User: The target is a pentapeptide repeat-containing protein from the Terrabacteria group.

Target sequence: MEYVDREELLRRYAAGEQDFRGVELRIGGGFAPLDDLSGINLSGNSLDEEYFAGIILRNANLRQARFAQADFMGTDLTGADLREADLRYANFRSANLSQADLRGARIYSTSFTQANLAEADLRGVKLEISSLREANLTGANLEGADLSEAIFKNTIMPDGSIRNS

Starting binder: MEVSFRERYGSGRVLITDDNGREYAFVFDFNDVEENRKEFEDIKEIFGDRIDEESLRRIEDFVFVDR

Here is the predicted structure of the unmutated complex.
């Protein structure tokens, strides 16, 4: 089994490698602010409890990845593909998820406090006891979403209105 | 009701488990004191009388201790 740490991941990515499916990642102490992994393919990877705060993951392929309890505080996930990812207990506080695709993601007790979800695809998702406090959902697609257990406070809804309950 | 805490790299997680076993996670950025106070007030509003004063004090101490 191949184990790749933060330094080796960054080195291989800088050398042009983007496909890390099946690679066992042991990131540990986290990335430096603004480390850029845009376009990286981590589809299906097991990354529970890993620390991604403050980095750039624009257009990353994170489909079916396991991110239970992972930390994405302040992470740039613009356009990321998170379809069918396990996001239970994940921290997206202040993350940029604009235009991200979240269809089929498992969302339970997940924080999107102050997150940018503008134009995100949330069709059919169930937001079980998850925070949308001060989240921006402008233009997001909520068709079929179950928001009955979400927490709203100063949340910008898809039409631009503010929801508080 | 049970309350537990986890701290990582300038952020904190408060996990509140209600009497029915439902788990609520609240995340705090320790560098954002004003937003953390709003989140703490939201916890008080969400749980009302279901969370006791000692648990609220523990949460407040965790969130607002100098770091």
């Amino acid at each position: 089994m191949e184990y790749v740490d933060r330094e080796e991941l960054l080195r291989r990515y800088a050398a042009g490698e983007q496909d890390f499916r099946g690679v066992e990642l042991r990131i540990g102490g986290g990335f430096a602010p603004l480390d850029d992994l845009s376009g990286i393919n981590l589809s299906g990877n097991s990354l529970d409890e890993e620390y991604f705060a403050g980095i750039i993951l624009r257009n990353a392929n994170l489909r079916q990845a396991r991110f239970a309890q992972a930390d994405f505080m302040g992470t740039d996930l613009t356009g990321a593909d998170l379809r069918e990812a396990d996001l239970r207990y994940a921290n997206f506080r202040s993350a940029n998820l604009s235009q991200a695709d979240l269809r089929g993601a498992r969302i339970y007790s997940t924080s999107f406090t102050q997150a940018n979800l503008a134009e995100a695809d949330l069709r059919g998702v169930k937001l079980e006891i998850s925070s949308l406090r001060e989240a921006n959902l402008t233009g997001a697609n909520l068709e079929g979403a179950d928001l009955s257990e979400a927490i709203f406070k100063n949340t910008i809804m898809p039409d631009g209105s503010i929801r508080n309950s | 009701m049970e309350v537990s805490f986890r701290e990582r790299y300038g952020s904190g997680r408060v996990l509140i488990t209600d009497d029915n076993g439902r788990e609520y996670a609240f995340v705090f950025d320790f560098n954002d004191v004003e937003e953390n106070r709003k989140e703490f007030e939201d916890i008080k509003e969400i749980f009302g009388d279901r969370i006791d004063e000692e648990s609220l004090r523990r949460i407040e101490d965790f969130v607002f201790v100098d770091r």

Reply: All structures and changes in binding described here are predictions, not measurements.

User: If we swap in F26W, does the binder hold onto the target any differently?

Reply: Not really; the predicted hold is about the same, so F26 stays. On the binder's third strand, F26 has no steady target contact, and tryptophan only grazes target I151. Binder E35 and E39 lose their salt bridges to target R133, while E39 gains a hydrogen bond to target T113.

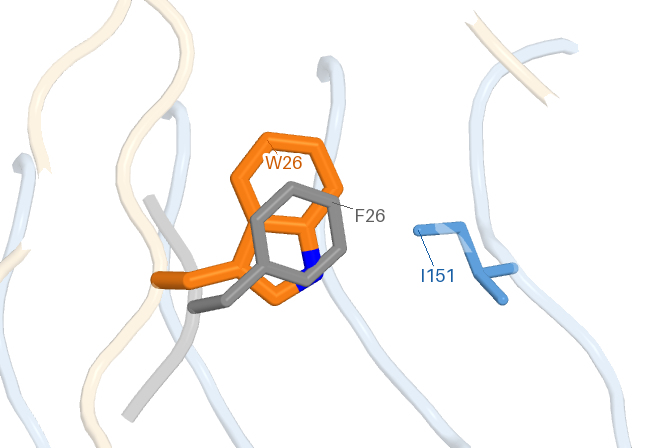
F26W beside target I151, with the old side chain gray, the new one orange and target residues blue. Only one of the repeated predictions is pictured each time, with dashes for its possible hydrogen bonds; some don't hold up in repeat predictions, and the text doesn't count them.

User: Is D42F expected to enhance or reduce affinity?

Reply: It is expected to enhance it greatly, and this becomes the best design so far. D42, on the binder's first helix, forms a salt bridge with target R133. Phenylalanine instead packs against target R133, I151 and K153. Arginine and lysine have long hydrocarbon stems, so with isoleucine they probably offer a greasy patch that rewards a ring more than an exposed charge.

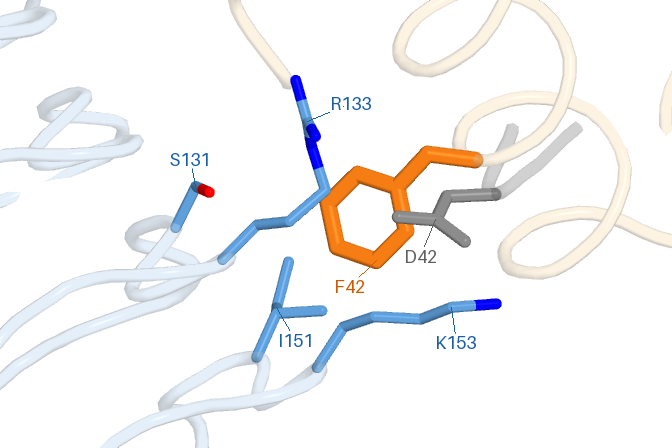
D42F with target S131, R133, I151 and K153.

User: What verdict would you give E23V?

Reply: Neutral; predicted binding is flat against the best design so far, and E23 stays. On the binder's third strand, valine gives up glutamate's hydrogen bond to target Y89 but still rests against that ring. The backbone hydrogen bonds to target Y108 and S109 survive too, suggesting that the acid itself is dispensable.

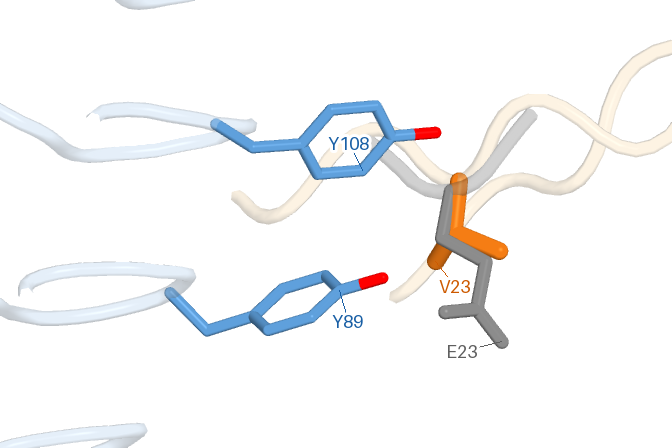
E23V with target Y89 and Y108.

User: Does E39Y change the binder's hold?

Reply: Yes, it is predicted to lose a great deal of hold, so the swap is dropped. Binder E39, in the first helix, pairs its charge with target R133. Tyrosine only leans against that arginine, and binder E35 stops packing on target R93. With D42 already replaced, the remaining negative charge near R133 may be especially valuable.

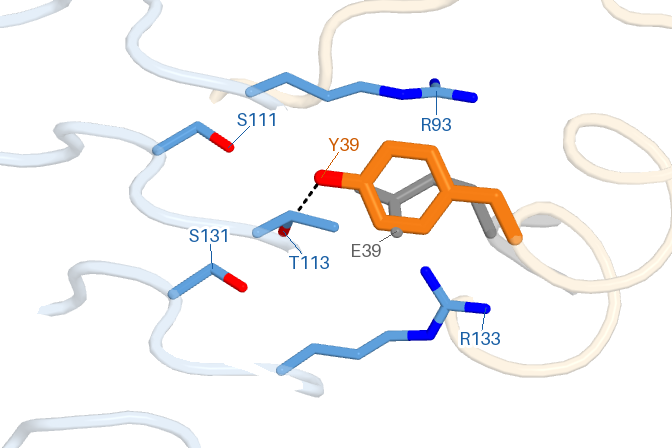
E39Y with target R93, S111, T113, S131 and R133.

User: Should V27N raise or lower affinity?

Reply: It is expected to raise it, and it joins D42F in the best design so far. Both side chains, on the binder's third strand, pack on target N91, with a backbone hydrogen bond to target R93. Elsewhere, binder R6 and R13 rearrange their contacts around target Q69. An amide may suit these polar surroundings better, but the contacts don't clearly explain the gain.

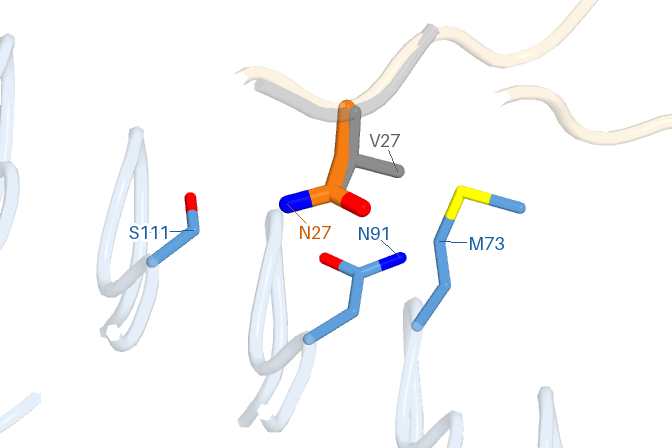
V27N with target M73, N91 and S111.

User: What is the verdict on E39K?

Reply: Strongly unfavourable; predicted binding falls sharply, and E39 stays. The binder can no longer be placed reliably on the target, so the lysine's contacts are unknown. Putting a positive charge where glutamate paired with target R133 plausibly turns attraction into repulsion.

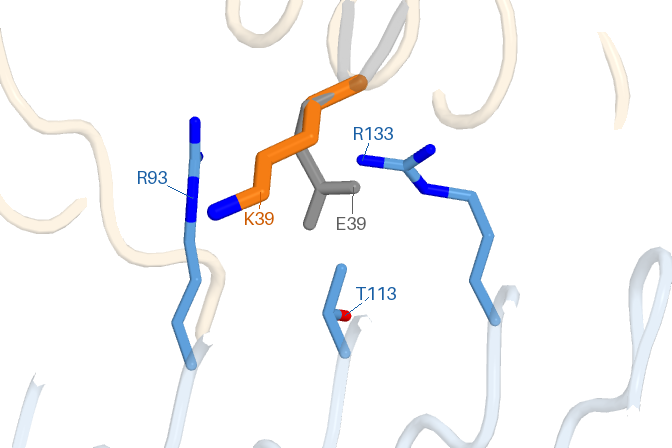
E39K laid onto the earlier design's pose, with target R93, T113 and R133.

User: With S11R and L15F together, does the binder hold on differently?

Reply: Yes, it is predicted to hold on better, and both swaps enter the best design so far. Both sit on the binder's second strand. S11 hydrogen-bonds to target D71, whereas arginine forms a salt bridge with it and lies against target M73. F15 packs on target Y89, as leucine did. Charge pairing and ring-to-ring contact could each help, but their shares can't be separated.

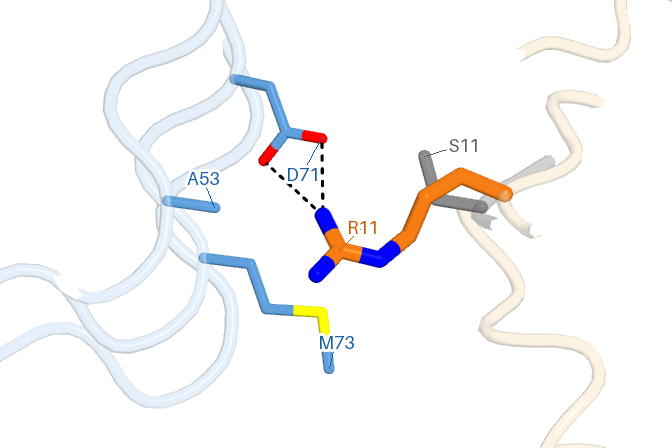
S11R with target A53, D71 and M73.

User: Is R22H with E23W expected to enhance or reduce affinity?

Reply: To reduce it greatly, as predicted, so neither is kept. On the binder's third strand, R22 forms salt bridges with target E128 and E149; the shorter, mostly neutral histidine retains only the packing on target I129. W23 keeps the backbone bonds and packs on target Y89, but loses the hydrogen bond to it, and binder F15 leaves that ring. Lost charge pairing and crowding are both plausible causes.

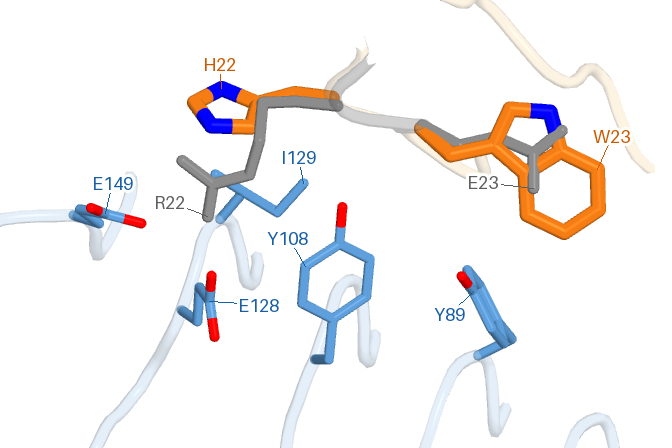
E23W and R22H with target Y89, Y108, E128, I129 and E149.

User: How would you judge E35D with F42D?

Reply: Unfavourable; predicted binding goes down, and both helix swaps are dropped. Binder D35 keeps glutamate's bonds to target Q114 and R133 and adds a salt bridge to target R93. D42 pairs with target R133 and K153 but gives up the ring's packing, including on I151. Given the earlier gain from D42F, losing the ring is the likelier cause, despite the added salt bridges.

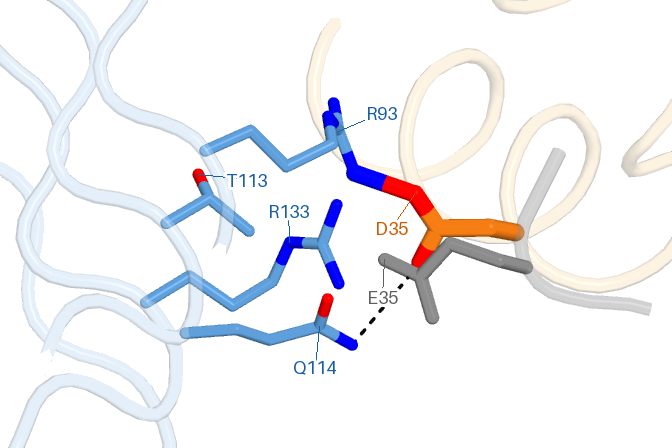
E35D with target R93, T113, Q114 and R133.

User: Does swapping in Y24P alter the hold?

Reply: Yes, the modelled hold weakens, so Y24 stays. This tyrosine on the binder's third strand covers target I129 and I151, while proline reaches only I129. Proline also lacks a backbone NH and fits poorly in strands, so it may strain a segment whose backbone bonds to the target.

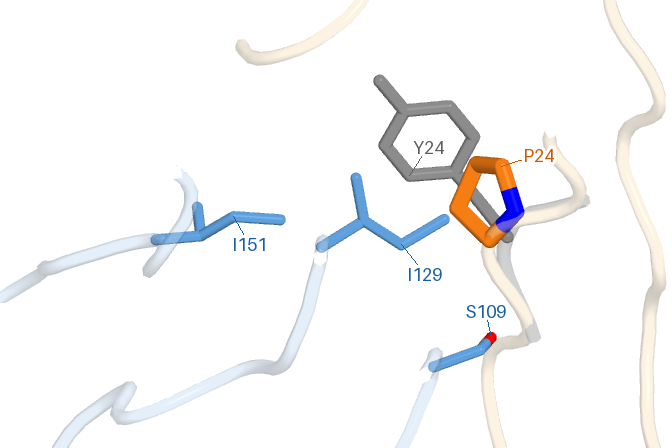
Y24P with target S109, I129 and I151.

User: Would F42L be affinity-enhancing or affinity-reducing?

Reply: It is expected to be neither, and F42 stays. Leucine on the binder's helix still packs against target R133 and I151, though it misses K153, and binder K38 gains a salt bridge to target E134. A sizeable hydrophobic side chain seems sufficient here, aromatic or not.

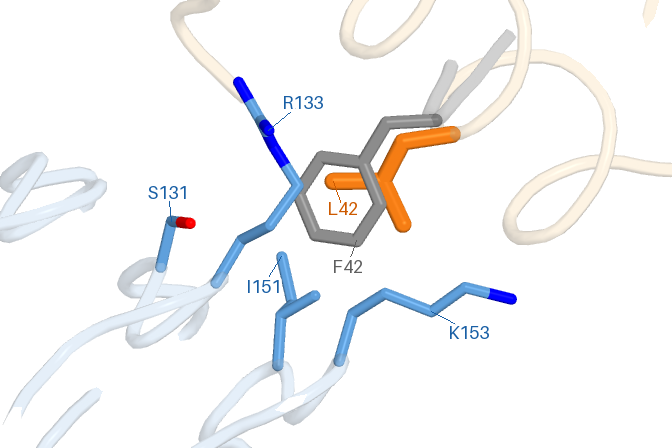
F42L with target S131, R133, I151 and K153.

User: What verdict does E23G with K38Q get?

Reply: Unfavourable; computed binding drops, and the pair is set aside. Binder G23 keeps the backbone bonds to target Y108 and S109 but loses all contact with Y89. Binder F15 also leaves Y89, and binder Y24 leaves target I151. On the helix, Q38 hydrogen-bonds to target R133, which lysine only brushed. Glycine may loosen the strand, though this step alone can't assign blame.

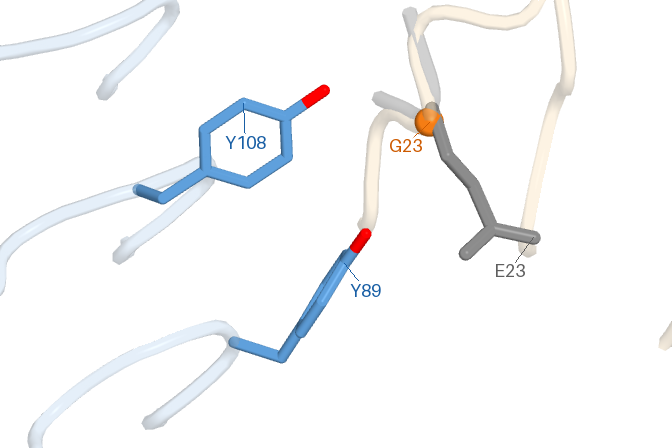
E23G with target Y89 and Y108.

User: Does the binder grip any differently with Y9N?

Reply: Not really; the predicted grip is much as before, and Y9 stays. In the loop between the binder's first two strands, tyrosine lies against target G29 and Y51. Asparagine keeps only the Y51 contact, so the ring's extra reach appears to add little.

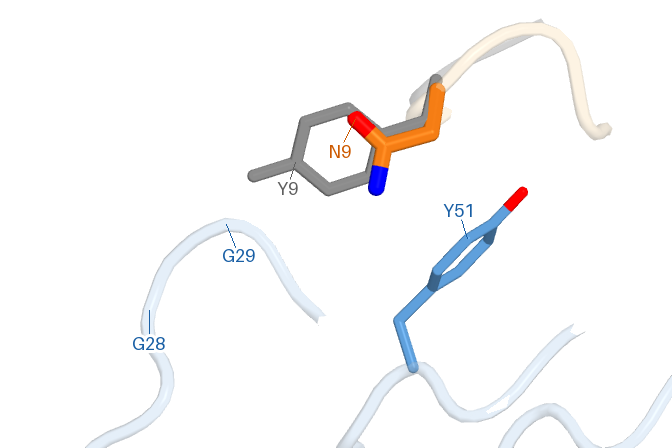
Y9N with target G28, G29 and Y51.

User: Which way is N36Y expected to move affinity?

Reply: Downward, so it is not carried forward. N36, on the binder's first helix, just skims target R93, and tyrosine finds no steady partner. Binder F15 loses its packing on target Y89, while binder E35 and K38 gain salt bridges. The bulky ring may shift how the binder sits, but the local contacts don't explain the loss.

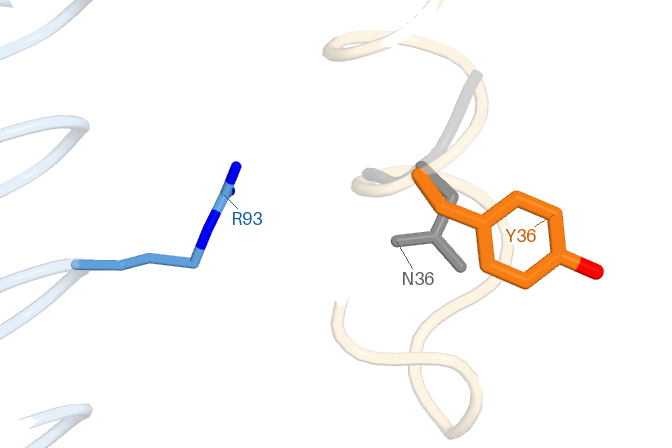
N36Y with target R93.

User: And your verdict on A25I?

Reply: Unfavourable; predicted binding declines, and A25 stays. Isoleucine on the binder's third strand keeps the backbone hydrogen bond to target S109 and adds packing on target Y89. However, binder F15 loses its contact with Y89, and binder E23 its hydrogen bond there. The larger side chain probably crowds its neighbours off that ring.

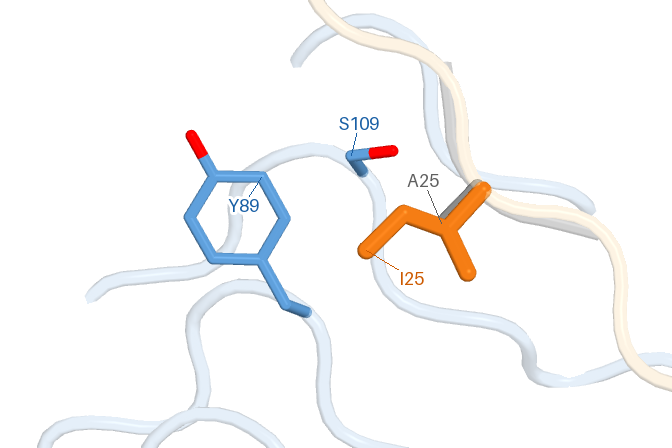
A25I with target Y89 and S109.

User: Does K38Q on its own change the hold?

Reply: Not really; it is predicted to be about the same, and K38 stays. From the binder's helix, either side chain makes only glancing contact with target R133 and E134. This points to E23G as the likely source of the loss when the two were combined.

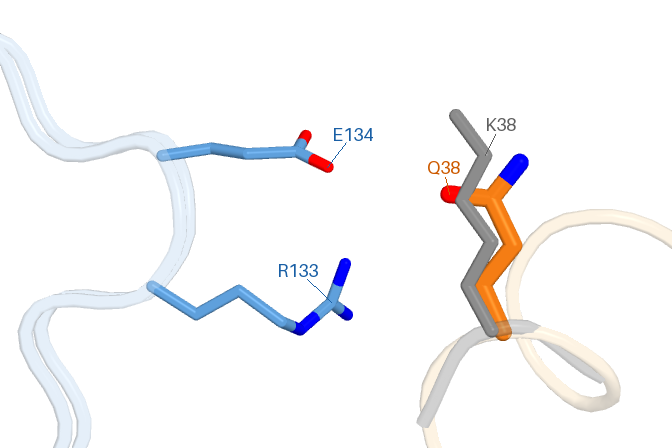
K38Q with target R133 and E134.

User: Is K38R expected to strengthen or weaken affinity?

Reply: Neither is expected, so lysine stays again. Where binder K38 only skirts target R133 and E134, arginine brings its positive charge close to R133. That has no clear cost, perhaps because this position is exposed enough for water to screen the charges.

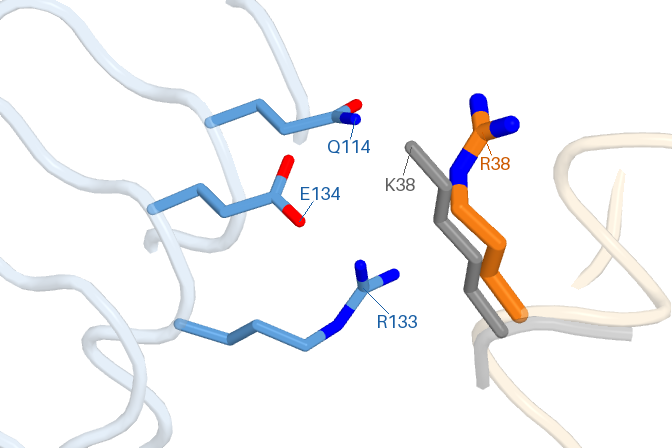
K38R with target Q114, R133 and E134.

User: How do you rate D32E?

Reply: Neutral; modelled binding is flat, and D32 stays. In the binder loop before the first helix, aspartate and the longer glutamate both barely reach target R93. The charge is the same and no firm contact forms.

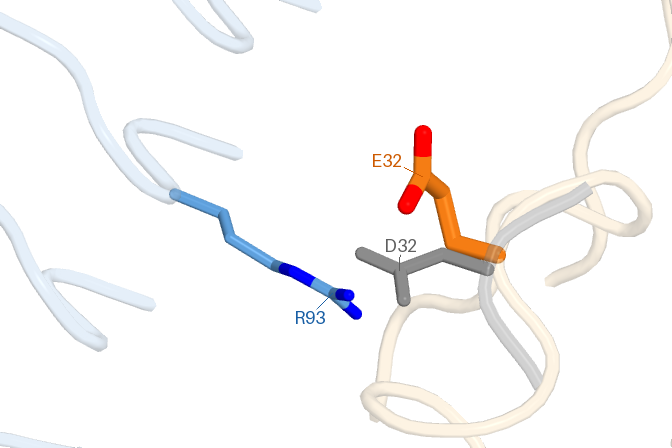
D32E with target R93.

User: If we swap in F42A, does the hold change?

Reply: Yes, the binder is predicted to lose hold, so F42 stays. Alanine still touches target R133 but cannot reach I151 or K153, and binder E35 moves its salt bridge from target R133 to R93. Since leucine is tolerated while alanine and aspartate fare worse, covering I151 looks like the key job of this position.

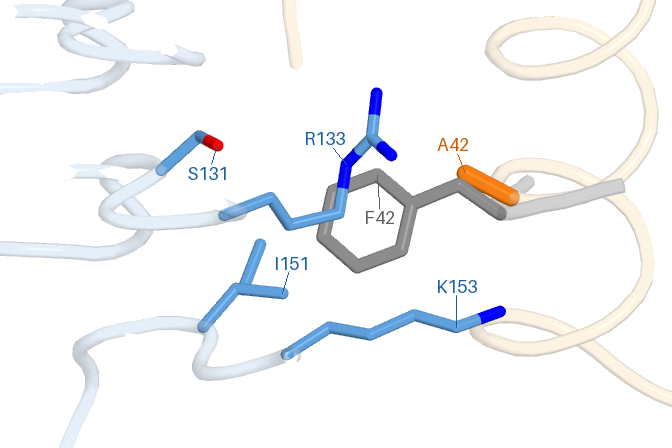
F42A with target S131, R133, I151 and K153.

User: Which design is best overall?

Reply: The one carrying S11R, L15F, V27N and D42F. It is predicted to bind far better than the starting binder, and its interface is modelled with confidence.

Final sequence: MEVSFRERYGRGRVFITDDNGREYAFNFDFNDVEENRKEFEFIKEIFGDRIDEESLRRIEDFVFVDR

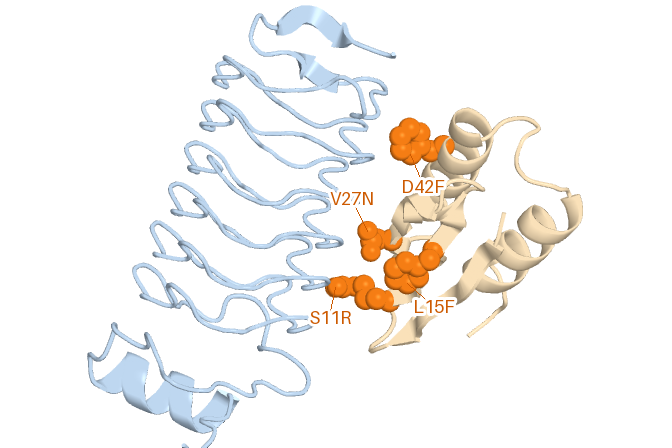
The whole final complex, with the target pale blue, the binder pale orange and side chains that differ from the start as orange spheres.

User: What does this target want from a binder?

Reply: The predictions favour a strand whose backbone hydrogen-bonds to target Y108, S109 and R93, alongside a helix that combines acidic and hydrophobic side chains. On the helix, binder position 42 needs a large hydrophobe, phenylalanine or leucine, over target I151 and the stem of R133. Position 39 does best as glutamate, facing the charge of R133.

On the strands, the favoured design has R11 against target D71, F15 on target Y89, R22 between target E128 and E149, and Y24 across target I129 and I151, although positions 11, 15 and 22 were only changed in pairs. Position 23 accepts glutamate or valine, position 25 prefers small alanine to isoleucine, and position 27 prefers asparagine to valine. Binder positions 9, 26, 32 and 38 tolerate the swaps tried.

The predictions argue against lysine or tyrosine at binder position 39, a small or acidic residue at 42, glycine at 23, proline at 24, and added bulk at 25 or 36.